A phenylalanine lends its aromatic ring to the site studied here, a surface of helices and acidic loops on a bacterial TerB family tellurite resistance protein. The binder is a helical miniprotein of 72 residues. Every structure is predicted, and each verdict on binding comes from a score of that modelled interface, with nothing measured.

The target sequence is: MDKFQAIFEILYFMAAVDGDVDPREIDVINTFLDANYGNVNFDAREVAASLMTLTADGMVEELTRAAIAFKNSSTAKDRTTVLDFALQLIAADGRITESERKLFLILGSLWNIDMPSYLASKGL

The binder starts as: PSRRVRRVMAKLEAIELAGRKKGLSRAQIVERQIAQIQKDIAELEEEGNSPDDLAAVRQMLVEARAALAAAQ

Predicted complex (target, then binder):
């Protein structure tokens, strides 16, 4: 899986876990990727449409695949940058839902991050 | 705008969309945007090598403070 598609999928699942993803959220994720990494080579709307068809188990499987692909192609700083942006996308009121917390815990397990400590450092 | 400025803009738009989804007031959204802009300014000042980016992000702070005043 391409590194930039992996980031997009991770951020998409964070935005999608509590309901519909606004097309503007897809556009903001793309702007973030373009601004950090430049010319990304995938169709974000097409990827989002594909991800929308997944079952709950399919979503966890795809998140895991994306998280592993990104771990293998990134630095610890890159992963923290993505986590910080994910919080801006979902935690504007200083809160995350239990479903969102579960996704962070999955990422922490795969990335060897003490996710409870990271979230506590952000007031979560 | 530069890549650095576009990153700041993306963060502010993310805060706005998340805030609307969570039912925050306009003032609450802008307060969180101001906090983020201040973090980006501090990072740019520490780096010390992007005066055009720093000026652009400082202008965003001026505009956000005006928006906060208008929302209160």

That phenylalanine is the target's Phe85. The binder's first helix lies across it and the target's Val28, Phe32 and Leu89, while the second helix meets the target's Gln88 and the loop bearing Ala92 and Asp93. Each candidate changes one binder residue and is compared with the parent sequence, the best design so far.

What does p.Arg7Gln do on the binder's first helix? The score is essentially unchanged. Arg7 rests against the target's Ala35 and Asn36. Glutamine keeps both contacts and adds hydrogen bonds to Asn36 and the Ala35 backbone, but these bring no evident gain, and the parent sequence stays.

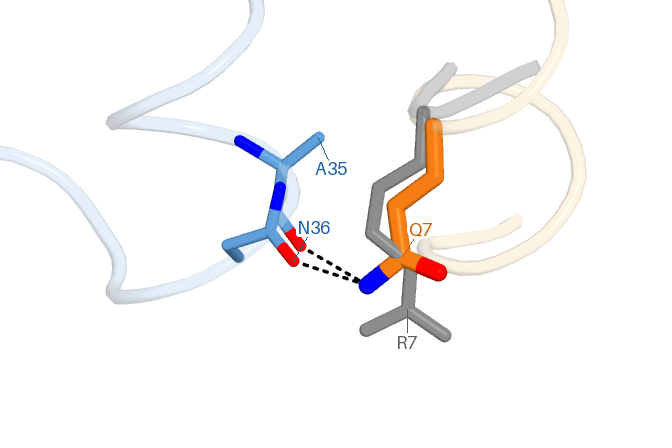
The change p.Arg7Gln beside target Ala35 and Asn36, with the old side chain gray, the new one orange and target residues blue. Only one of the repeated predictions is pictured each time, with dashes for its possible hydrogen bonds; the text counts only contacts that most of the models share.

How does p.Gln36Leu fare on the second helix? It is level with the parent sequence and is not kept. The binder's Gln36 hydrogen-bonds to the target's Gln88, whereas leucine simply leans against it, and binder Ala18 loses touch with target Ala92. Nonpolar contact may make up for the missing bond.

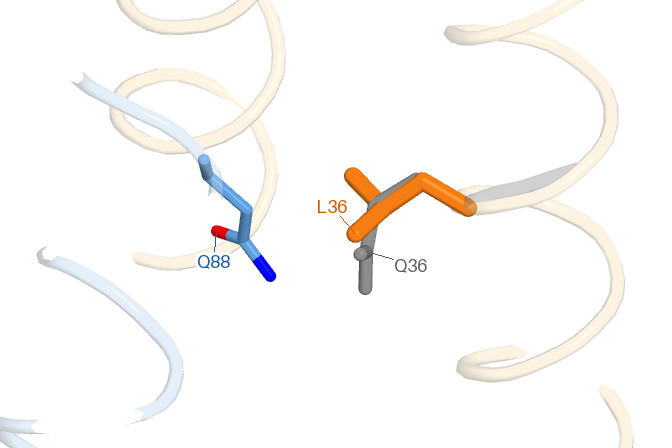
The change p.Gln36Leu with target Gln88.

What happens when p.Arg7Glu reverses a charge? The score hardly moves, so arginine stays. Glutamate touches and hydrogen-bonds to the target's Asn36 but gives up Ala35, while binder Lys22 loses its bond to the backbone of target Arg95. With neutral target residues as its neighbours, position 7 seems to have no need of a positive charge.

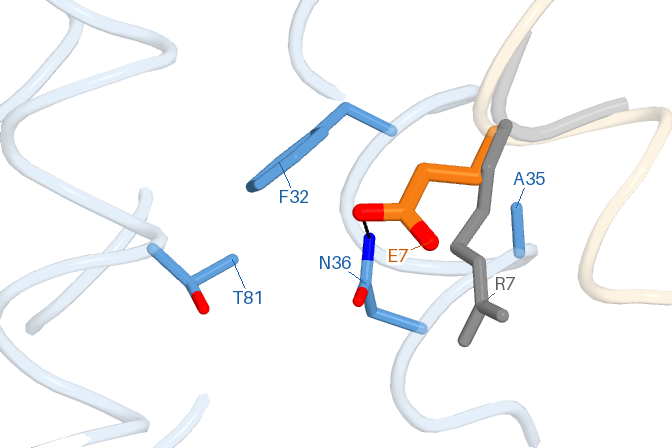
The change p.Arg7Glu among target Phe32, Ala35, Asn36 and Thr81.

What comes of p.Ala10Trp, in the first helix? This candidate is far inferior by the score. The binder's Ala10 sits against the target's Thr31 and Phe32, and with tryptophan there the complex cannot be placed reliably. The broad double ring may be hard to fit between the helices, though no trustworthy contacts confirm this.

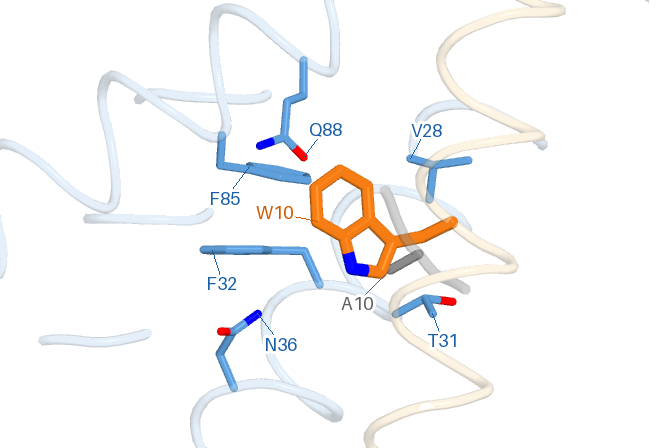
The change p.Ala10Trp near target Val28, Thr31, Phe32 and Phe85.

And p.Ala18Met, two turns along? By the score, it is greatly inferior. The binder's Ala18 nestles against the target's Leu89 and Ala92, and the methionine version yields no dependable docking. Methionine suits nonpolar surroundings, so the likelier problem is its length at a point where the chains come close.

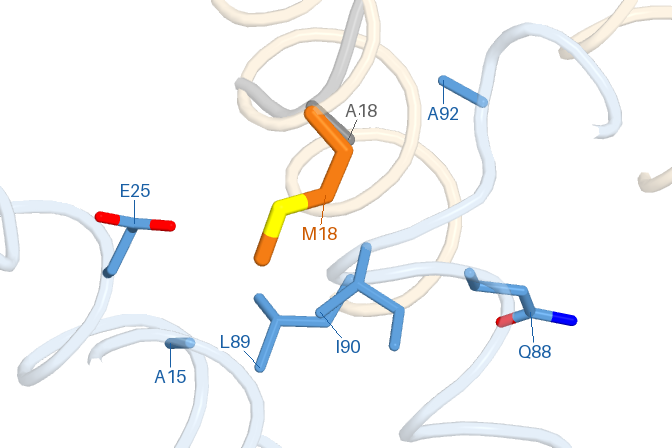
The change p.Ala18Met, laid onto the earlier design's pose, near target Leu89, Ile90 and Ala92.

Where does p.Arg32Ser leave the design? It scores about the same and is set aside. From the second helix, the binder's Arg32 lies along the target's Ala92 and Asp93 and hydrogen-bonds to the Ala92 backbone. The short serine only grazes Ala92, which suggests that the arginine's contacts are worth little overall.

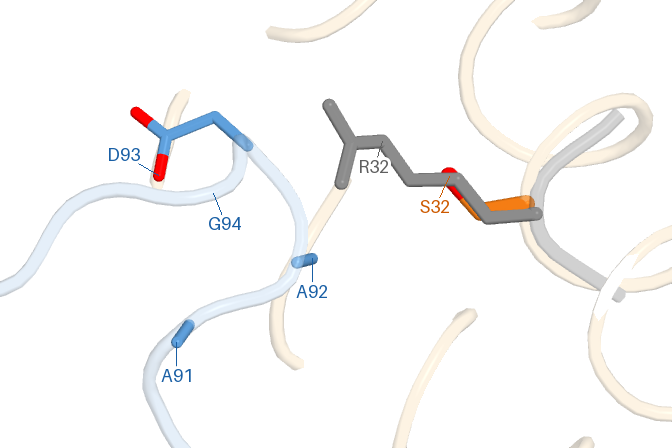
The change p.Arg32Ser beside the target loop from Ala91 to Gly94.

What follows from p.Lys21Leu, late in the first helix? The result is far inferior. The binder's Lys21 forms a salt bridge with the target's Glu25 and a hydrogen bond to the backbone of its Ala15. Leucine can make neither, and the prediction settles on no credible arrangement. The lysine's charged tip probably helps anchor this end of the helix.

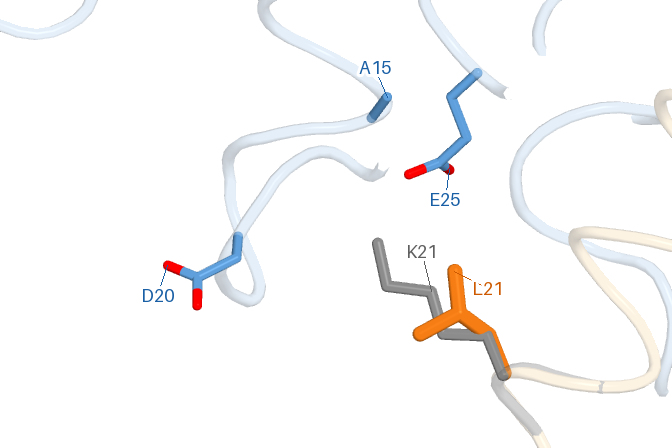
The change p.Lys21Leu, laid onto the earlier design's pose, with target Ala15, Asp20 and Glu25.

How does the score treat p.Ala18Val? It rates the candidate inferior. Alanine's snug contact with the target's Leu89 and Ala92 gives way to an uncertain placement of the binder. Valine is shorter than methionine but branches right beside the backbone, so even this modest addition may crowd the spot.

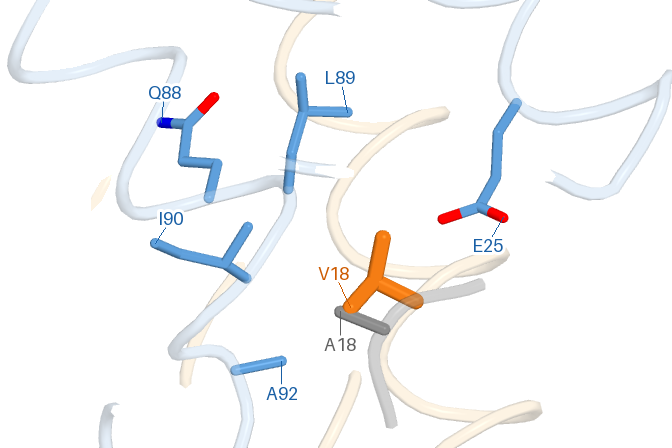
The change p.Ala18Val near target Gln88, Leu89, Ile90 and Ala92.

What about p.Ala10Ile? This too is inferior by the score. Isoleucine is chemically a reasonable partner for the target's Thr31 and Phe32, which the alanine touches, yet the modelled complex is too doubtful to read. Its particular shape may fit poorly, but the contacts cannot say.

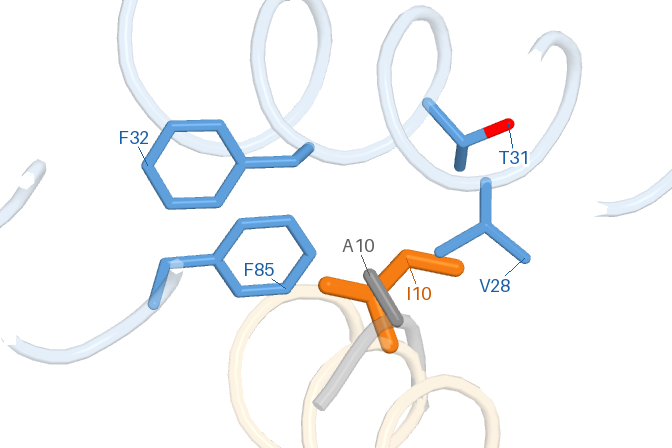
The change p.Ala10Ile among target Val28, Thr31, Phe32 and Phe85.

What is the effect of p.Leu17Lys, midway along the contact face? The score marks it as much inferior. The binder's Leu17 lies against the target's Arg24, Glu25 and Val28, and with lysine no convincing complex emerges. Although Glu25 offers an opposite charge, Arg24 offers a like one, and leucine's compact, branched shape may be what this patch needs.

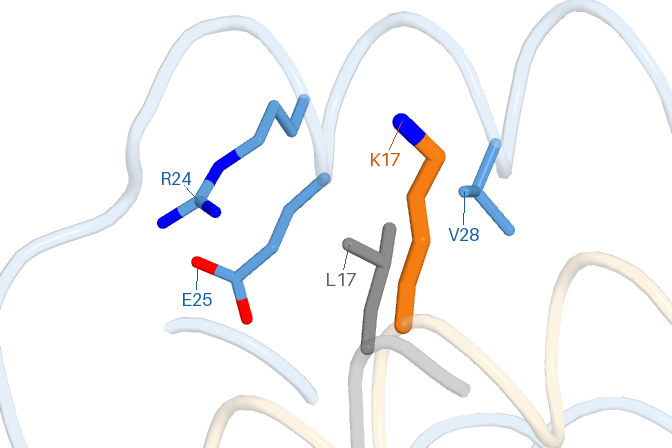
The change p.Leu17Lys with target Arg24, Glu25 and Val28.

How does p.Ala10Val compare? It is superior by the score and becomes the parent sequence. Valine keeps the target's Thr31 and Phe32 and also reaches its Val28 and Phe85. Elsewhere, binder Arg3 replaces Arg6 against target Ala35, and binder Ala14 slips off target Leu89. Valine appears to fill a nonpolar hollow, and since isoleucine is only one carbon larger, the fit looks sensitive to shape.

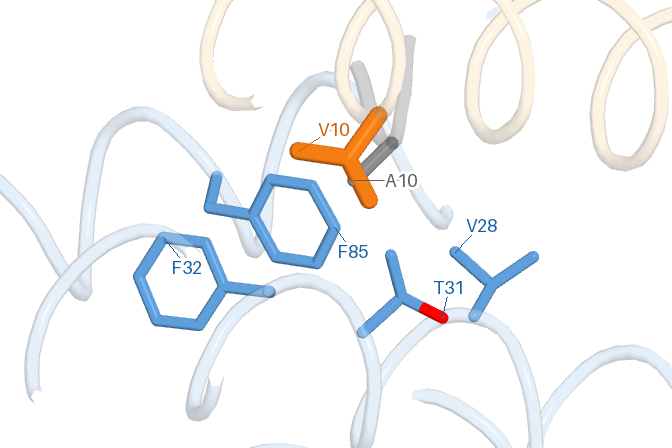
The change p.Ala10Val among target Val28, Thr31, Phe32 and Phe85.

What does p.Arg32Glu do to this new parent sequence? The candidate is far superior, and the change is carried forward. Arginine's contacts with the target's Ala92 are exchanged for a hydrogen bond to the backbone of its Asp93, even though this brings two negative charges close.

The first helix also adjusts: binder Ala14 regains target Leu89, Ala18 moves from Leu89 to target Ile90, and Lys21 bonds to the backbone of target Ala15. Meanwhile binder Arg3 leaves target Ala35, and Lys22 no longer rests on target Asp93. Because serine made no difference earlier, merely removing arginine seems insufficient. The gain may come from this reseating, but the local contacts do not explain its size.

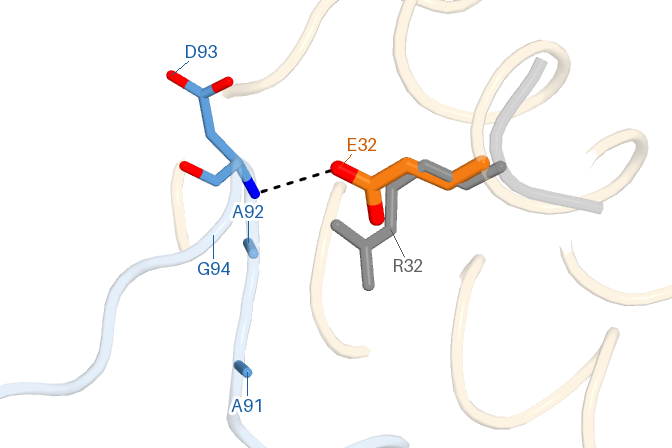
The change p.Arg32Glu beside target Ala91, Ala92, Asp93 and Gly94.

How does p.Arg7Gln fare with Val10 and Glu32 in the binder? This time it is superior by the score, and it joins the parent sequence. Arg7 here already bonds to the backbone of target Ala35 and touches both Ala35 and Asn36. Glutamine retains all that and adds a hydrogen bond to Asn36. It made the same contacts earlier to no benefit, so its value seems to depend on the rest of the interface.

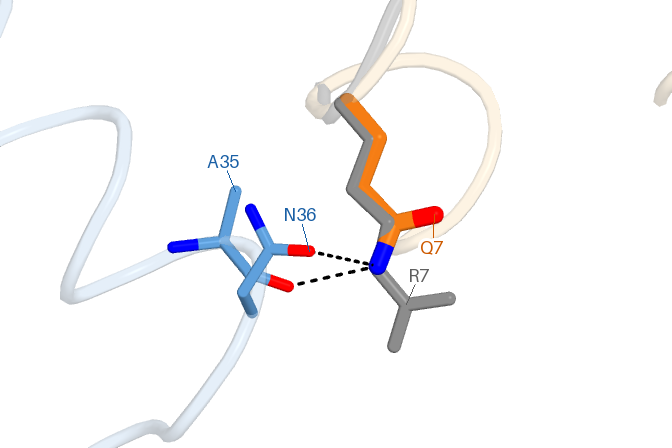
The change p.Arg7Gln with target Ala35 and Asn36.

What does p.Lys11Arg bring to the first helix? It makes no real difference to the score, and lysine remains. Both side chains are long and positive, and both lie against the target's Gln88. Arginine's broader tip finds no new partner.

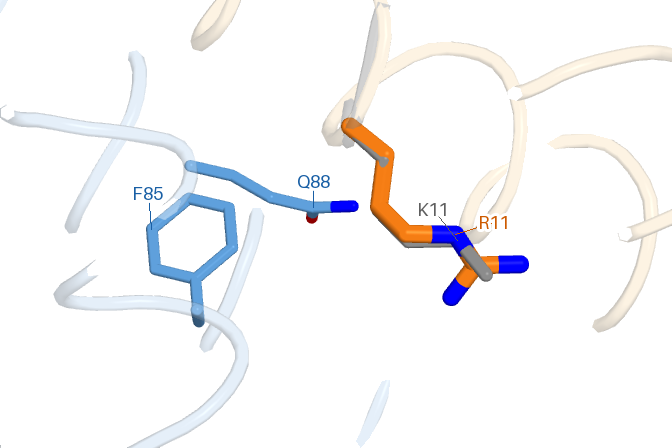
The change p.Lys11Arg near target Phe85 and Gln88.

And p.Val10Tyr? It ties with the parent sequence, which keeps valine. Tyrosine holds on to the target's Thr31, Phe32 and Phe85, trades Val28 for Ala35 and hydrogen-bonds to Asn36. The binder's Gln7, however, loses its hold on Ala35 and its close contact with Asn36, so gains and losses may cancel. Size alone therefore seems not to explain the results with isoleucine and tryptophan, although those were tried in an earlier parent sequence.

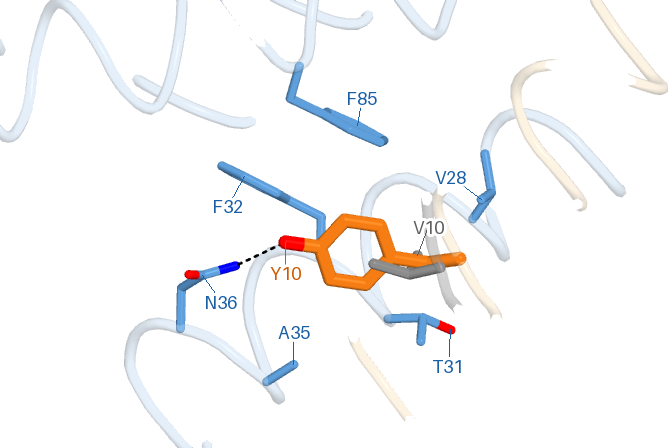
The change p.Val10Tyr among target Val28, Thr31, Phe32, Ala35, Asn36 and Phe85.

What becomes of the design with p.Leu17Met? It is far inferior by the score. The binder docks differently, with methionine against the target's Asp84 and Phe85 instead of leucine's partners Arg24, Glu25 and Val28. Methionine and lysine are both unbranched and flexible, which suggests that leucine's shape matters as well as its nonpolar character.

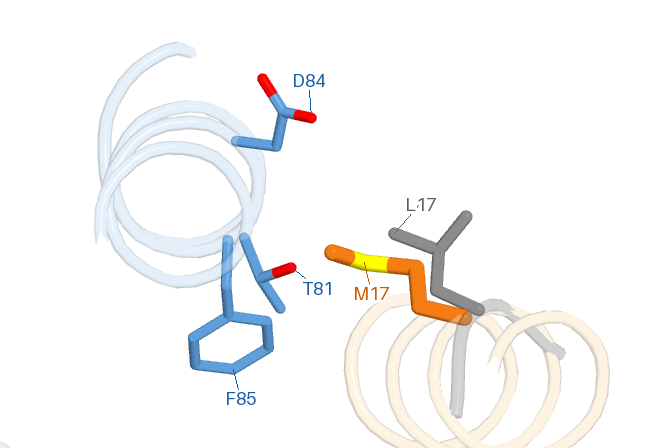
The change p.Leu17Met, with the old binder laid onto the new pose, near target Thr81, Asp84 and Phe85.

How does p.Ala18Val turn out in the current parent sequence? The score finds it far inferior. The binder's Ala18 now touches the target's Ile90, and valine again leaves the docking unresolved. Together with the methionine result, this points to a space with little room beyond a methyl group.

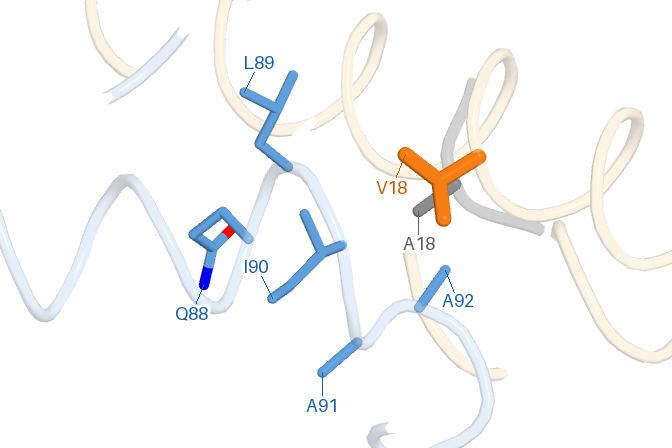
The change p.Ala18Val beside the target stretch from Gln88 to Ala92.

What results from p.Gln36Lys? The candidate is inferior by a wide margin. The binder's Gln36 hydrogen-bonds to the target's Gln88, which lysine hardly reaches. Leucine gave up that bond without penalty in the starting design, so its loss may not be the whole cause. The poorer contact, or the added charge on an already lysine-rich face, could contribute.

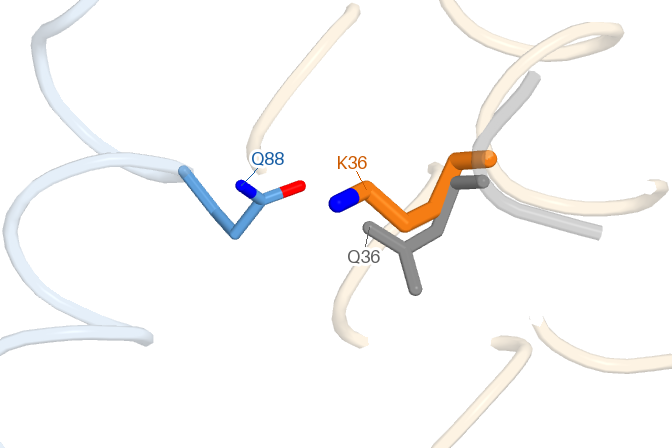
The change p.Gln36Lys with target Gln88.

Where does p.Lys21Glu lead? It leads to a design far inferior by the score. The binder's Lys21 pairs with the target's Glu25 and bonds to the backbones of its Ala15 and Asp20. Glutamate would face a like charge and has no hydrogen to donate to backbone oxygens. The modelled binder shifts to another pose, where Glu21 pairs with target Lys77. As with leucine, removing the positive tip appears to release an anchor.

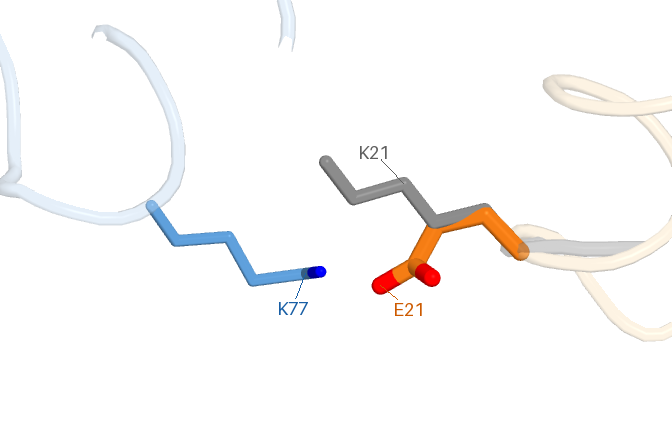
The change p.Lys21Glu, with the old binder laid onto the new pose, beside target Lys77.

The best design overall carries p.Arg7Gln/p.Ala10Val/p.Arg32Glu. It is far superior to the start by the score, and its interface is predicted with confidence.

Its sequence is: PSRRVRQVMVKLEAIELAGRKKGLSRAQIVEEQIAQIQKDIAELEEEGNSPDDLAAVRQMLVEARAALAAAQ

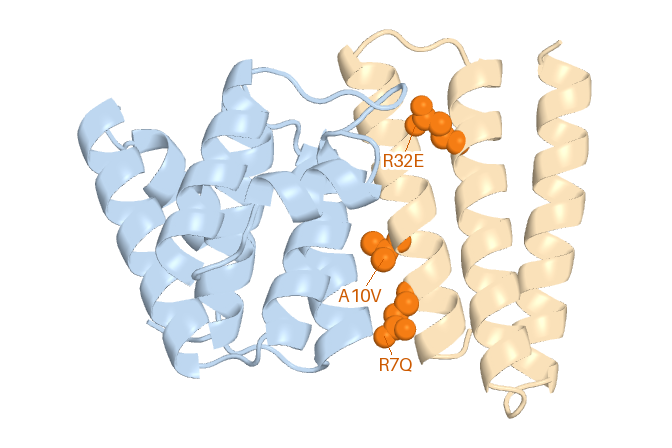
The whole final complex, with the target pale blue, the binder pale orange and the side chains that differ from the start as orange spheres.

For this target, the predictions favor a helix with a closely fitted nonpolar face and a positive anchor. On the binder, that means valine at position 10 against target Val28, Thr31, Phe32 and Phe85, with tyrosine an even alternative. It means leucine at 17 beside target Val28, alanine at 18 against target Ile90, and lysine at 21 reaching target Glu25 and nearby backbone oxygens. Binder Ala14 on target Phe85 and Leu89, and the salt bridges from binder Arg6 to target Asp34 and binder Lys22 to target Glu100, also appear in the final model but go untested.

Around this core, the predictions favor glutamate at binder position 32, bonded to the backbone of target Asp93, and glutamine at 7, bonded to target Ala35 and Asn36, once the other two changes are present. Facing target Gln88, position 11 accepts lysine or arginine, and 36 keeps glutamine, with leucine tolerated in the starting design. The changes predicted to weaken binding are larger side chains at 18, lysine or methionine at 17, loss of the positive charge at 21, lysine at 36, and isoleucine or tryptophan at 10.